The target is a DUF1801 domain-containing protein from Pseudomonadota, possibly just one domain of it. Its binding site spans several strands, their neighbouring loops and part of a helix.

Target sequence: MMQMREILFQAANETPGVGNITECLKWGEPSYLPEKSGVGTTVRLAWKQKQPGRVSVFLHCQTNLVERIRGIYPDVFSFEGNRQLSVPVGAPLPEEELQHCFSMALTYHLRKKTG

Starting design, a 78-residue minibinder: SSAALRRRLFELTLRHGSAGVDREAQRLARRGQAREARRLVAEWLRQVQSAPGGPPEDVAEKTREVLEIRARLERALQ

Co-folded model of the target and the binder:
């Protein structure tokens, strides 16, 4: 889980407009959101009992981000429904793909603005 | 103290998930710190249940996990 957090913060640092990240528990699980309002959406990290040996990333279903990520990376992650993707624990993480996914979530609202 | 407890929960869940909280509760019990062990698990349950709008399936699943860990702690404290 610490590697996932490092990748998330690296994505935030390398993605213009994200700024500082609020790090807290939401519903008992580590959650991350840009401190400034109107920038991104919450990323939640979790282990699920039904999926042992995997770490899950949860995104708001209202964003359609999981659906979009599935279109971009159909063979990189496992997907559950419209708000969850996962990777195996103990194997090298798909860092570039994860950084891209985190960048999308952390700038979700910025990308939707017309301008 | 409440802020410290929340920070400790965050570290445990980030590093090890639910198993980390379980192990820490058991460690506190073995050290005779029953009150601290109970406060840790109680705060975790509060965090799971405290805000409306959580995905119902996720909240229910995490609640079950926390209640199982609480039950295990109470058996150790008998």
């Amino acid at each position: 889980m610490m590697q996932m957090r490092e990748i998330l913060f690296q994505a935030a640092n390398e993605t213009p407009g994200v700024g500082n990240i609020t790090e807290c528990l939401k519903w008992g699980e580590p959650s991350y959101l840009p401190e400034k309002s109107g920038v991104g959406t919450t990323v939640r990290l979790a282990w699920k009992q039904k999926q042992p040996g995997r770490v899950s990333v949860f995104l708001h279903c209202q964003t359609n981000l999981v659906e979009r990520i599935r279109g971009i990376y159909p063979d990189v992650f496992s997907f559950e429904g419209n708000r969850q993707l996962s990777v195996p624990v103990g194997a090298p993480l798909p860092e570039e793909e994860l950084q891209h996914c985190f960048s999308m979530a952390l700038t979700y609202h910025l990308r939707k603005k017309t301008g | 103290s409440s802020a410290a407890l929340r920070r400790r929960l965050f570290e445990l869940t980030l590093r090890h998930g639910s198993a980390g909280v379980d192990r820490e509760a058991q460690r506190l019990a073995r050290r005779g710190q029953a009150r601290e062990a109970r406060r840790l698990v109680a705060e975790w349950l509060r965090q799971v249940q405290s805000a409306p709008g959580g995905p119902p399936e996720d909240v229910a699943e995490k609640t079950r996990e926390v209640l199982e860990i609480r039950a295990r702690l109470e058996r150790a404290l008998q």

The site centres on target residues Glu23 to Tyr32, including a loop at Trp27 and Gly28, with Arg5, Arg44, Trp47 to Lys50 and Arg83 around them. All structures and binding effects here are computed, and experiments might show something different. Each mutant is built on and compared with the reference, the best design so far.

## Mutant 1: L14K

Leu14, in the binder's first helix, rests against target Met1, Met2, Arg5 and Pro30. What does L14K do?

Prediction: The mutant is expected to be a much weaker binder and is set aside. It cannot be placed reliably on the target, so this design may depend on leucine's contacts to seat the helix.

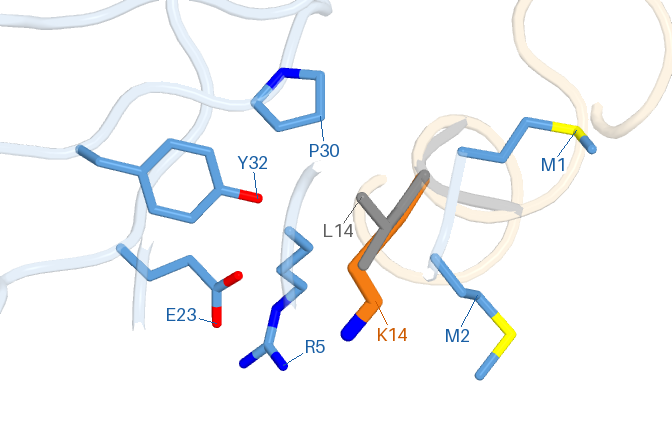
L14K with target Met1, Met2, Arg5 and Pro30, showing the old side chain in gray, the new in orange and target residues in blue. Each close-up shows one of several predicted models, with close polar atoms joined by dashes; the text counts only contacts that most of the models share.

## Mutant 2: L9F

Binder Leu9, in the same helix, only grazes target Leu25. How does L9F fare?

Prediction: A weaker binder is expected, and Leu9 stays. The modelled placement is uncertain, leaving no contacts to explain the result.

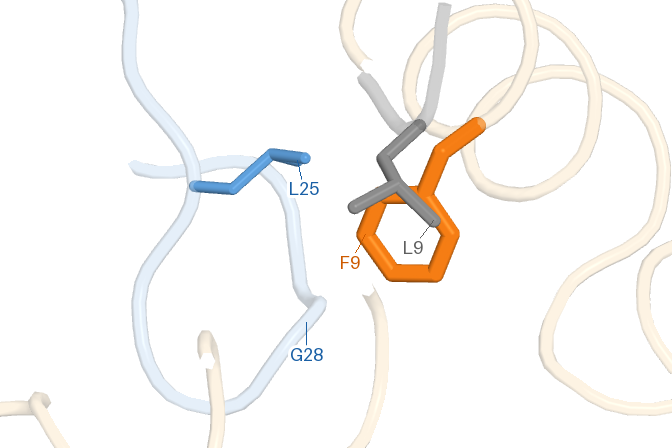
L9F beside target Leu25 and Gly28.

## Mutant 3: F10L

Phe10, in the binder's first helix, lies across target Glu23, Cys24, Leu25, Pro30 and Tyr32. What follows from F10L?

Prediction: This is expected to be a stronger binder and becomes the reference. Leu10 touches target Glu23 and Pro30, binder Arg7 gains a salt bridge to Glu23, and binder Leu14 loses target Met1. A smaller hydrophobic side chain may sit more comfortably against these strands.

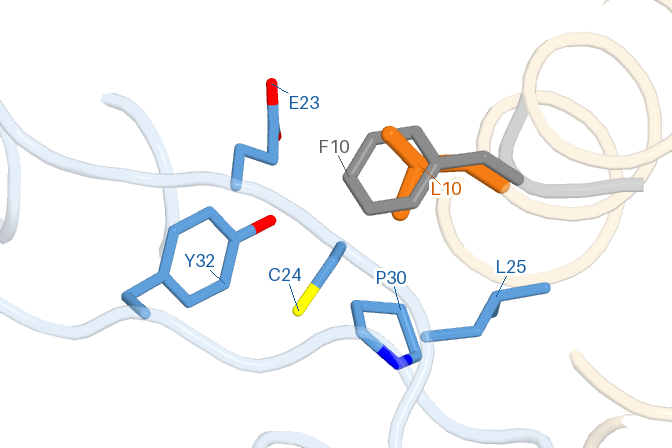
F10L against target Glu23, Cys24, Leu25, Pro30 and Tyr32.

## Mutant 4: E65I

Glu65, in the binder's fourth helix, contacts target Gln49. What is the effect of E65I?

Prediction: The mutant is expected to be a weaker binder, so Glu65 remains. Isoleucine hardly reaches Gln49. Binder Leu10 gains target Leu25, but contacts with target Pro30, Trp27 and Arg44 are lost. Glutamate probably suits the polar glutamine better.

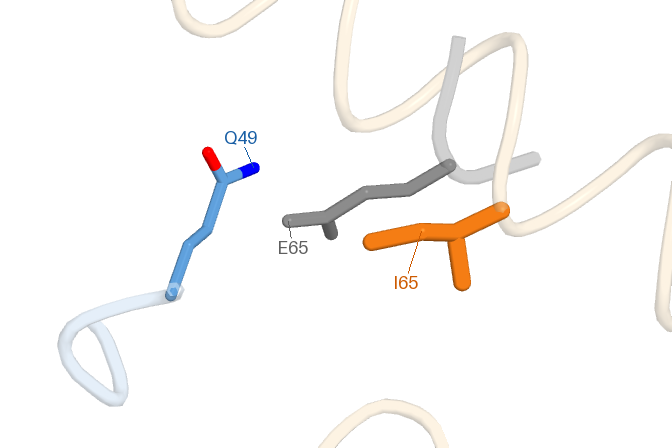
E65I beside target Gln49.

## Mutant 5: V48N

Val48, in the binder's third helix, leans on target Trp27. What happens with V48N?

Prediction: A weaker binder is expected, and the reference stands. Asn48 still meets Trp27, but among other shifts binder Trp44 loses its hydrogen bond to the backbone of target Gly28. A polar amide is probably a poorer partner for the aromatic ring.

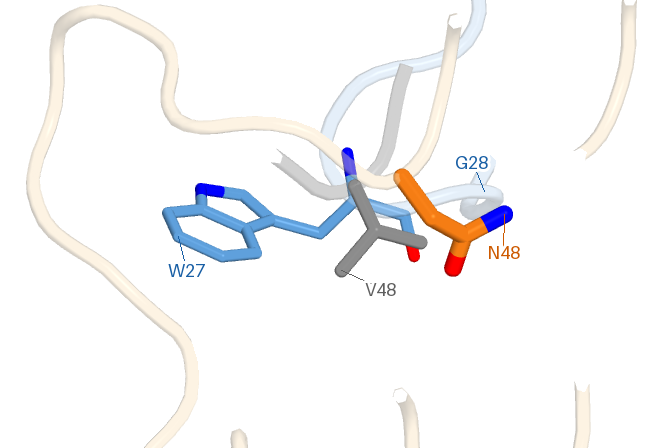
V48N beside target Trp27 and Gly28.

## Mutant 6: H16G and W44Y

Binder His16, in a loop, brushes target Trp47, while third-helix Trp44 lies against target Gly28 and hydrogen-bonds to its backbone. What do H16G and W44Y do together?

Prediction: The pair is expected to make a stronger binder, and both are carried forward. Gly16 still brushes Trp47, and Tyr44 meets Gly28 without the hydrogen bond. Binder Arg7 loses its salt bridge. These contacts do not explain the gain, and neither substitution can be credited alone.

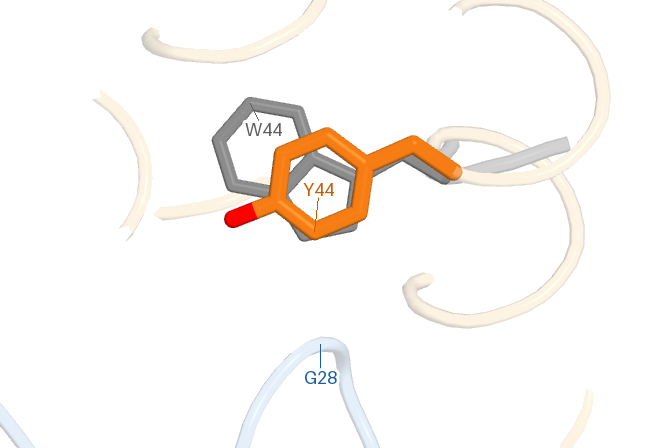
W44Y beside target Gly28.

## Mutant 7: G54Y and K62L

Binder Gly54, in a loop, skims target Trp27, and fourth-helix Lys62 forms a salt bridge with target Glu29. How do G54Y and K62L fare?

Prediction: The result is expected to be a much weaker binder, and neither is kept. Tyr54 contacts target Trp27 and hydrogen-bonds to target Glu29, Arg44 and Lys48. However, Leu62 cannot form the salt bridge, and binder Pro55 and Val59 leave Trp27. The losses may outweigh the new bonds, though the substitutions' effects cannot be separated.

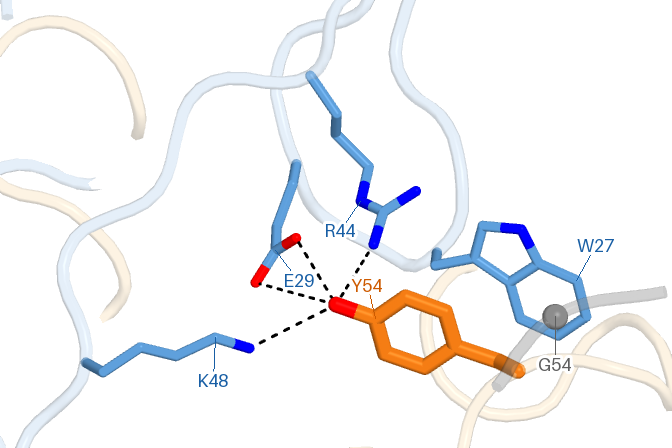
G54Y among target Trp27, Glu29, Arg44 and Lys48.

## Mutant 8: E65R

Binder Glu65 sits against target Gln49. What does reversing its charge with E65R do?

Prediction: This mutant is expected to be a weaker binder and is dropped. Arg65 still touches Gln49, but binder Pro55 and Asp58 lose target Arg83. A positive charge may be unwelcome beside a target loop carrying Lys48 and Lys50.

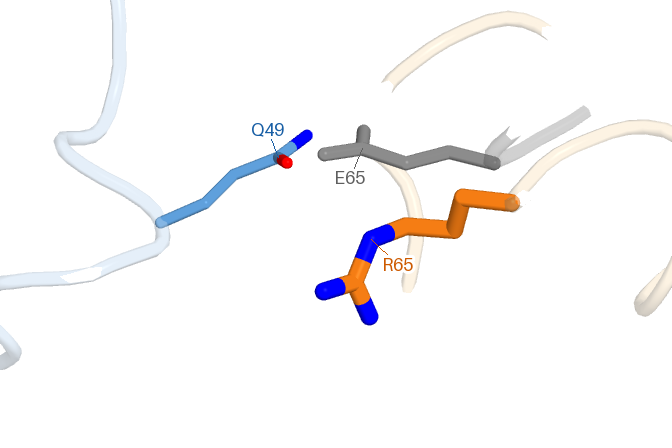
E65R beside target Gln49.

## Mutant 9: S18L and V48I

Ser18, in the binder's second helix, lightly touches target Gln49, and binder Val48 rests on target Trp27. What comes of S18L with V48I?

Prediction: A weaker binder is expected, so both are discarded. Leu18 now lies against Gln49, Ile48 keeps Trp27, and binder Leu10 gains target Leu25. The contacts offer no clear reason for the decline.

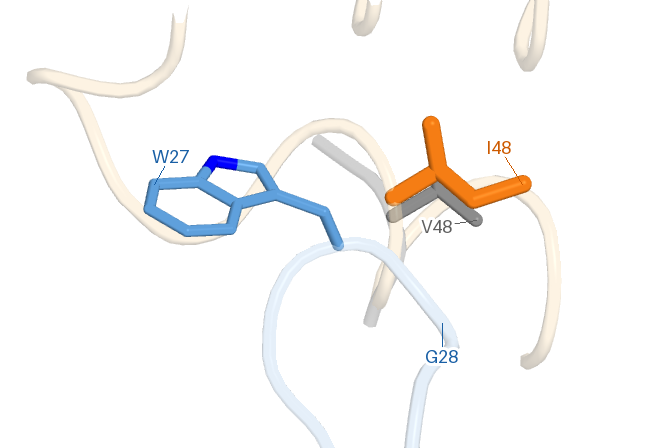
V48I beside target Trp27 and Gly28.

## Mutant 10: L10S and L14Y

Binder Leu10 contacts target Glu23 and Pro30, while binder Leu14 meets target Met1, Met2, Arg5 and Pro30. What do L10S and L14Y do?

Prediction: They are expected to give a weaker binder and are not retained. Ser10 only grazes target Leu25, and Tyr14 keeps just Arg5. New salt bridges to target Glu6 and Lys48 apparently fail to offset the lost packing, though either substitution could be responsible.

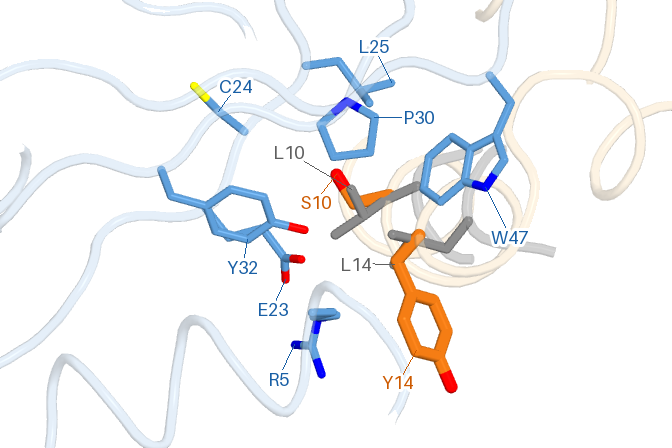
L10S and L14Y with target Arg5, Glu23, Leu25 and Pro30.

## Mutant 11: G54S

Binder Gly54 makes glancing contact with target Trp27. What is the effect of G54S?

Prediction: Binding is expected to be about the same, and Gly54 stays. Serine also scarcely touches Trp27. Gains elsewhere at target Glu23 and Trp27 may balance the loss of target Arg83 contacts and of a hydrogen bond to Trp27.

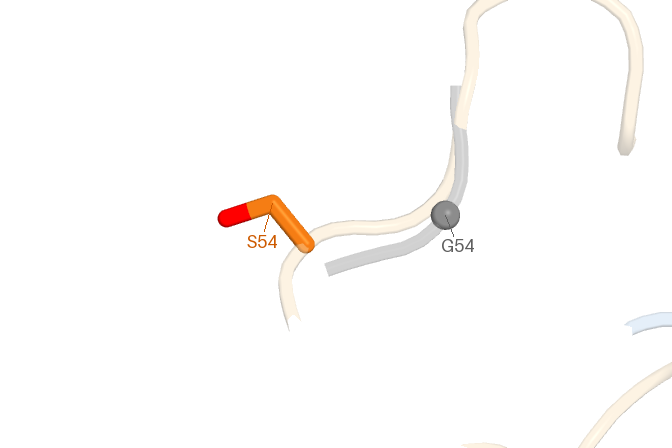
G54S, with the old binder laid onto the new pose and no target residue close enough to draw.

## Mutant 12: L14K

In the current reference, binder Leu14 touches target Met1, Met2, Arg5 and Pro30. What does L14K do here?

Prediction: This time the mutant is expected to be a much stronger binder, and it becomes the reference. Lys14 lies against Arg5 despite their like charges, binder Arg15 also approaches Arg5, and binder Leu10 gains target Cys24 and Leu25. Charge pairing does not explain the gain. With F10L, H16G and W44Y present, the helix may be able to settle in a way that it cannot in the starting design.

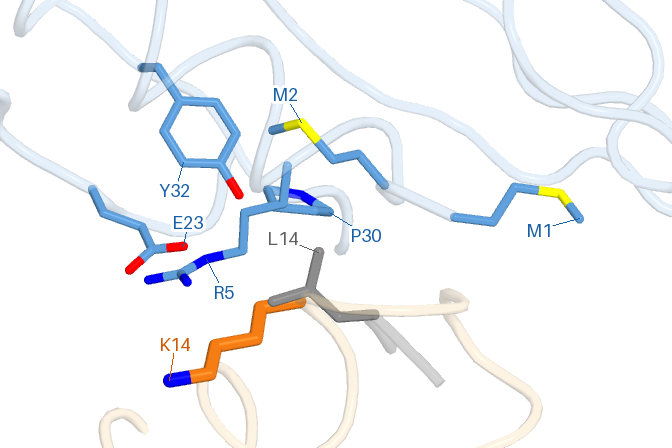
L14K with target Met1, Met2, Arg5 and Pro30.

## Mutant 13: L10R

Binder Leu10 now nestles against target Glu23, Cys24 and Leu25. How does L10R fare?

Prediction: A much weaker binder is expected, and Leu10 stays. No dependable binding arrangement emerges. A long, charged side chain probably fits this spot poorly, even with Glu23 nearby.

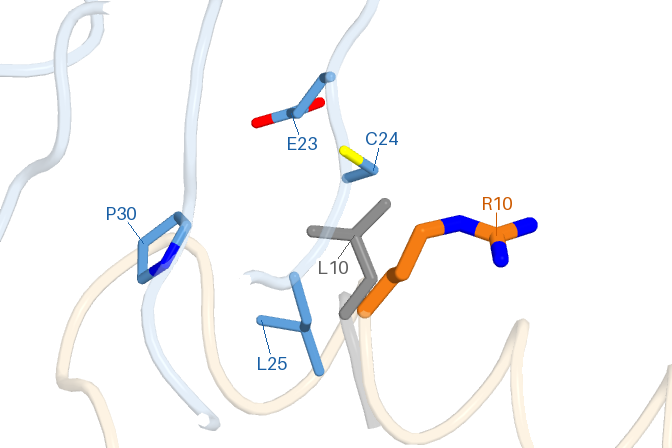
L10R laid onto the reference pose, with target Glu23, Cys24, Leu25 and Pro30.

## Mutant 14: Y44R and E65Q

Binder Tyr44 and Glu65 now touch target Gly28 and Gln49 respectively, each hydrogen-bonding to its partner's backbone. What follows from Y44R with E65Q?

Prediction: The mutant is expected to be a much weaker binder and is set aside. Its position on the target is unresolved. Losing the aromatic ring, the negative charge or both may be the cause.

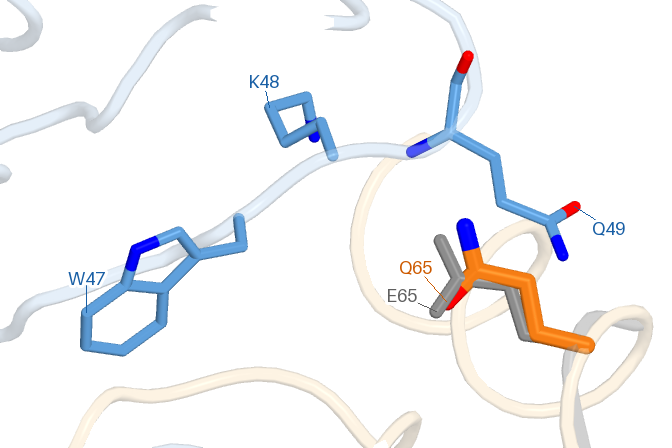
E65Q laid onto the reference pose, with target Trp47, Lys48 and Gln49.

## Mutant 15: L10F

Binder Leu10 contacts target Glu23, Cys24 and Leu25. What happens when L10F restores the original residue?

Prediction: This is expected to be a weaker binder, so leucine remains. Phe10 keeps those contacts and adds target Pro30 and Tyr32, while binder Pro55 loses target Arg83. As mutant 3 suggests, the ring may touch more of the target yet fit less well.

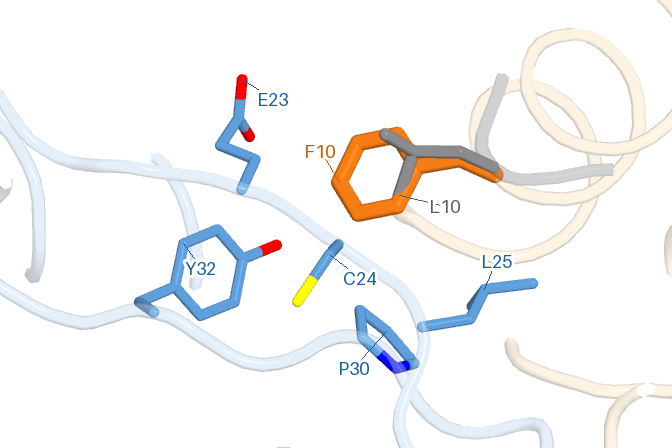
L10F against target Glu23, Cys24, Leu25, Pro30 and Tyr32.

## Mutant 16: R64K

Arg64, in the binder's fourth helix, lies near the like charge of target Lys50. What does R64K do?

Prediction: An about equally strong binder is expected, and the reference is unchanged. Lys64 makes no lasting target contact, suggesting that this position contributes little.

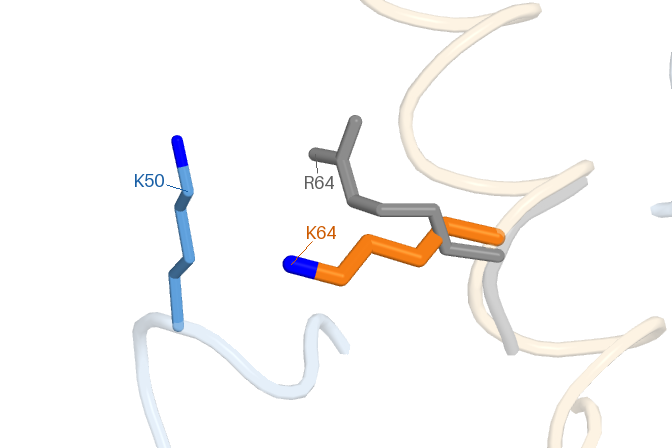
R64K near target Lys50.

## Mutant 17: A51G

Binder Ala51, in a loop, touches target Trp27 and makes a backbone hydrogen bond to it. What is the effect of A51G?

Prediction: Binding is expected to be essentially unchanged, and Ala51 stays. Gly51 has no persistent target contact, so alanine's interactions appear dispensable.

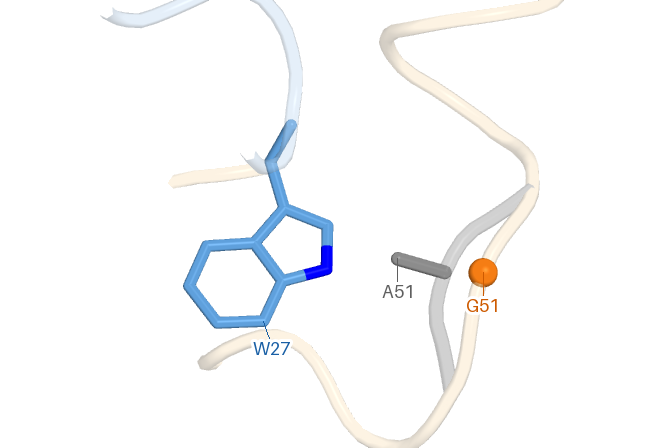
A51G beside target Trp27.

## What the predictions favor

The best design overall is mutant 12, carrying F10L, L14K, H16G and W44Y. It is expected to be a much stronger binder than the start, and its interface is modelled with confidence.

Final sequence: SSAALRRRLLELTKRGGSAGVDREAQRLARRGQAREARRLVAEYLRQVQSAPGGPPEDVAEKTREVLEIRARLERALQ

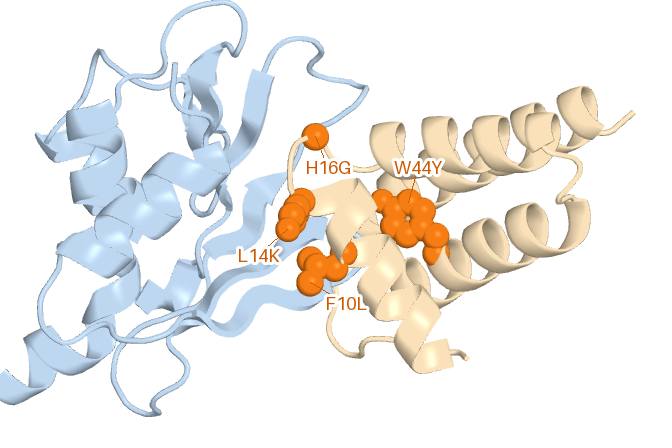
The whole final complex, with the target pale blue, the binder pale orange and side chains that differ from the start as orange spheres.

On the binder's first helix, the predictions favor leucine at position 10 against target Glu23 to Leu25, rather than phenylalanine or arginine. Lysine at 14 is favored only with the other retained substitutions present. On the third helix, they favor Tyr44 against target Gly28, tested together with Gly16, and compact, hydrophobic Val48, which joins binder Pro55 and Val59 around target Trp27.

The fourth helix supplies complementary polar groups: binder Asp58 pairs with target Arg44, Lys48 and Arg83, binder Glu61 with target Lys48, binder Lys62 with target Glu29, and binder Glu65 with target Gln49. The predictions argue against asparagine at binder position 48, isoleucine or arginine at 65, and adding bulk merely to touch more of the target.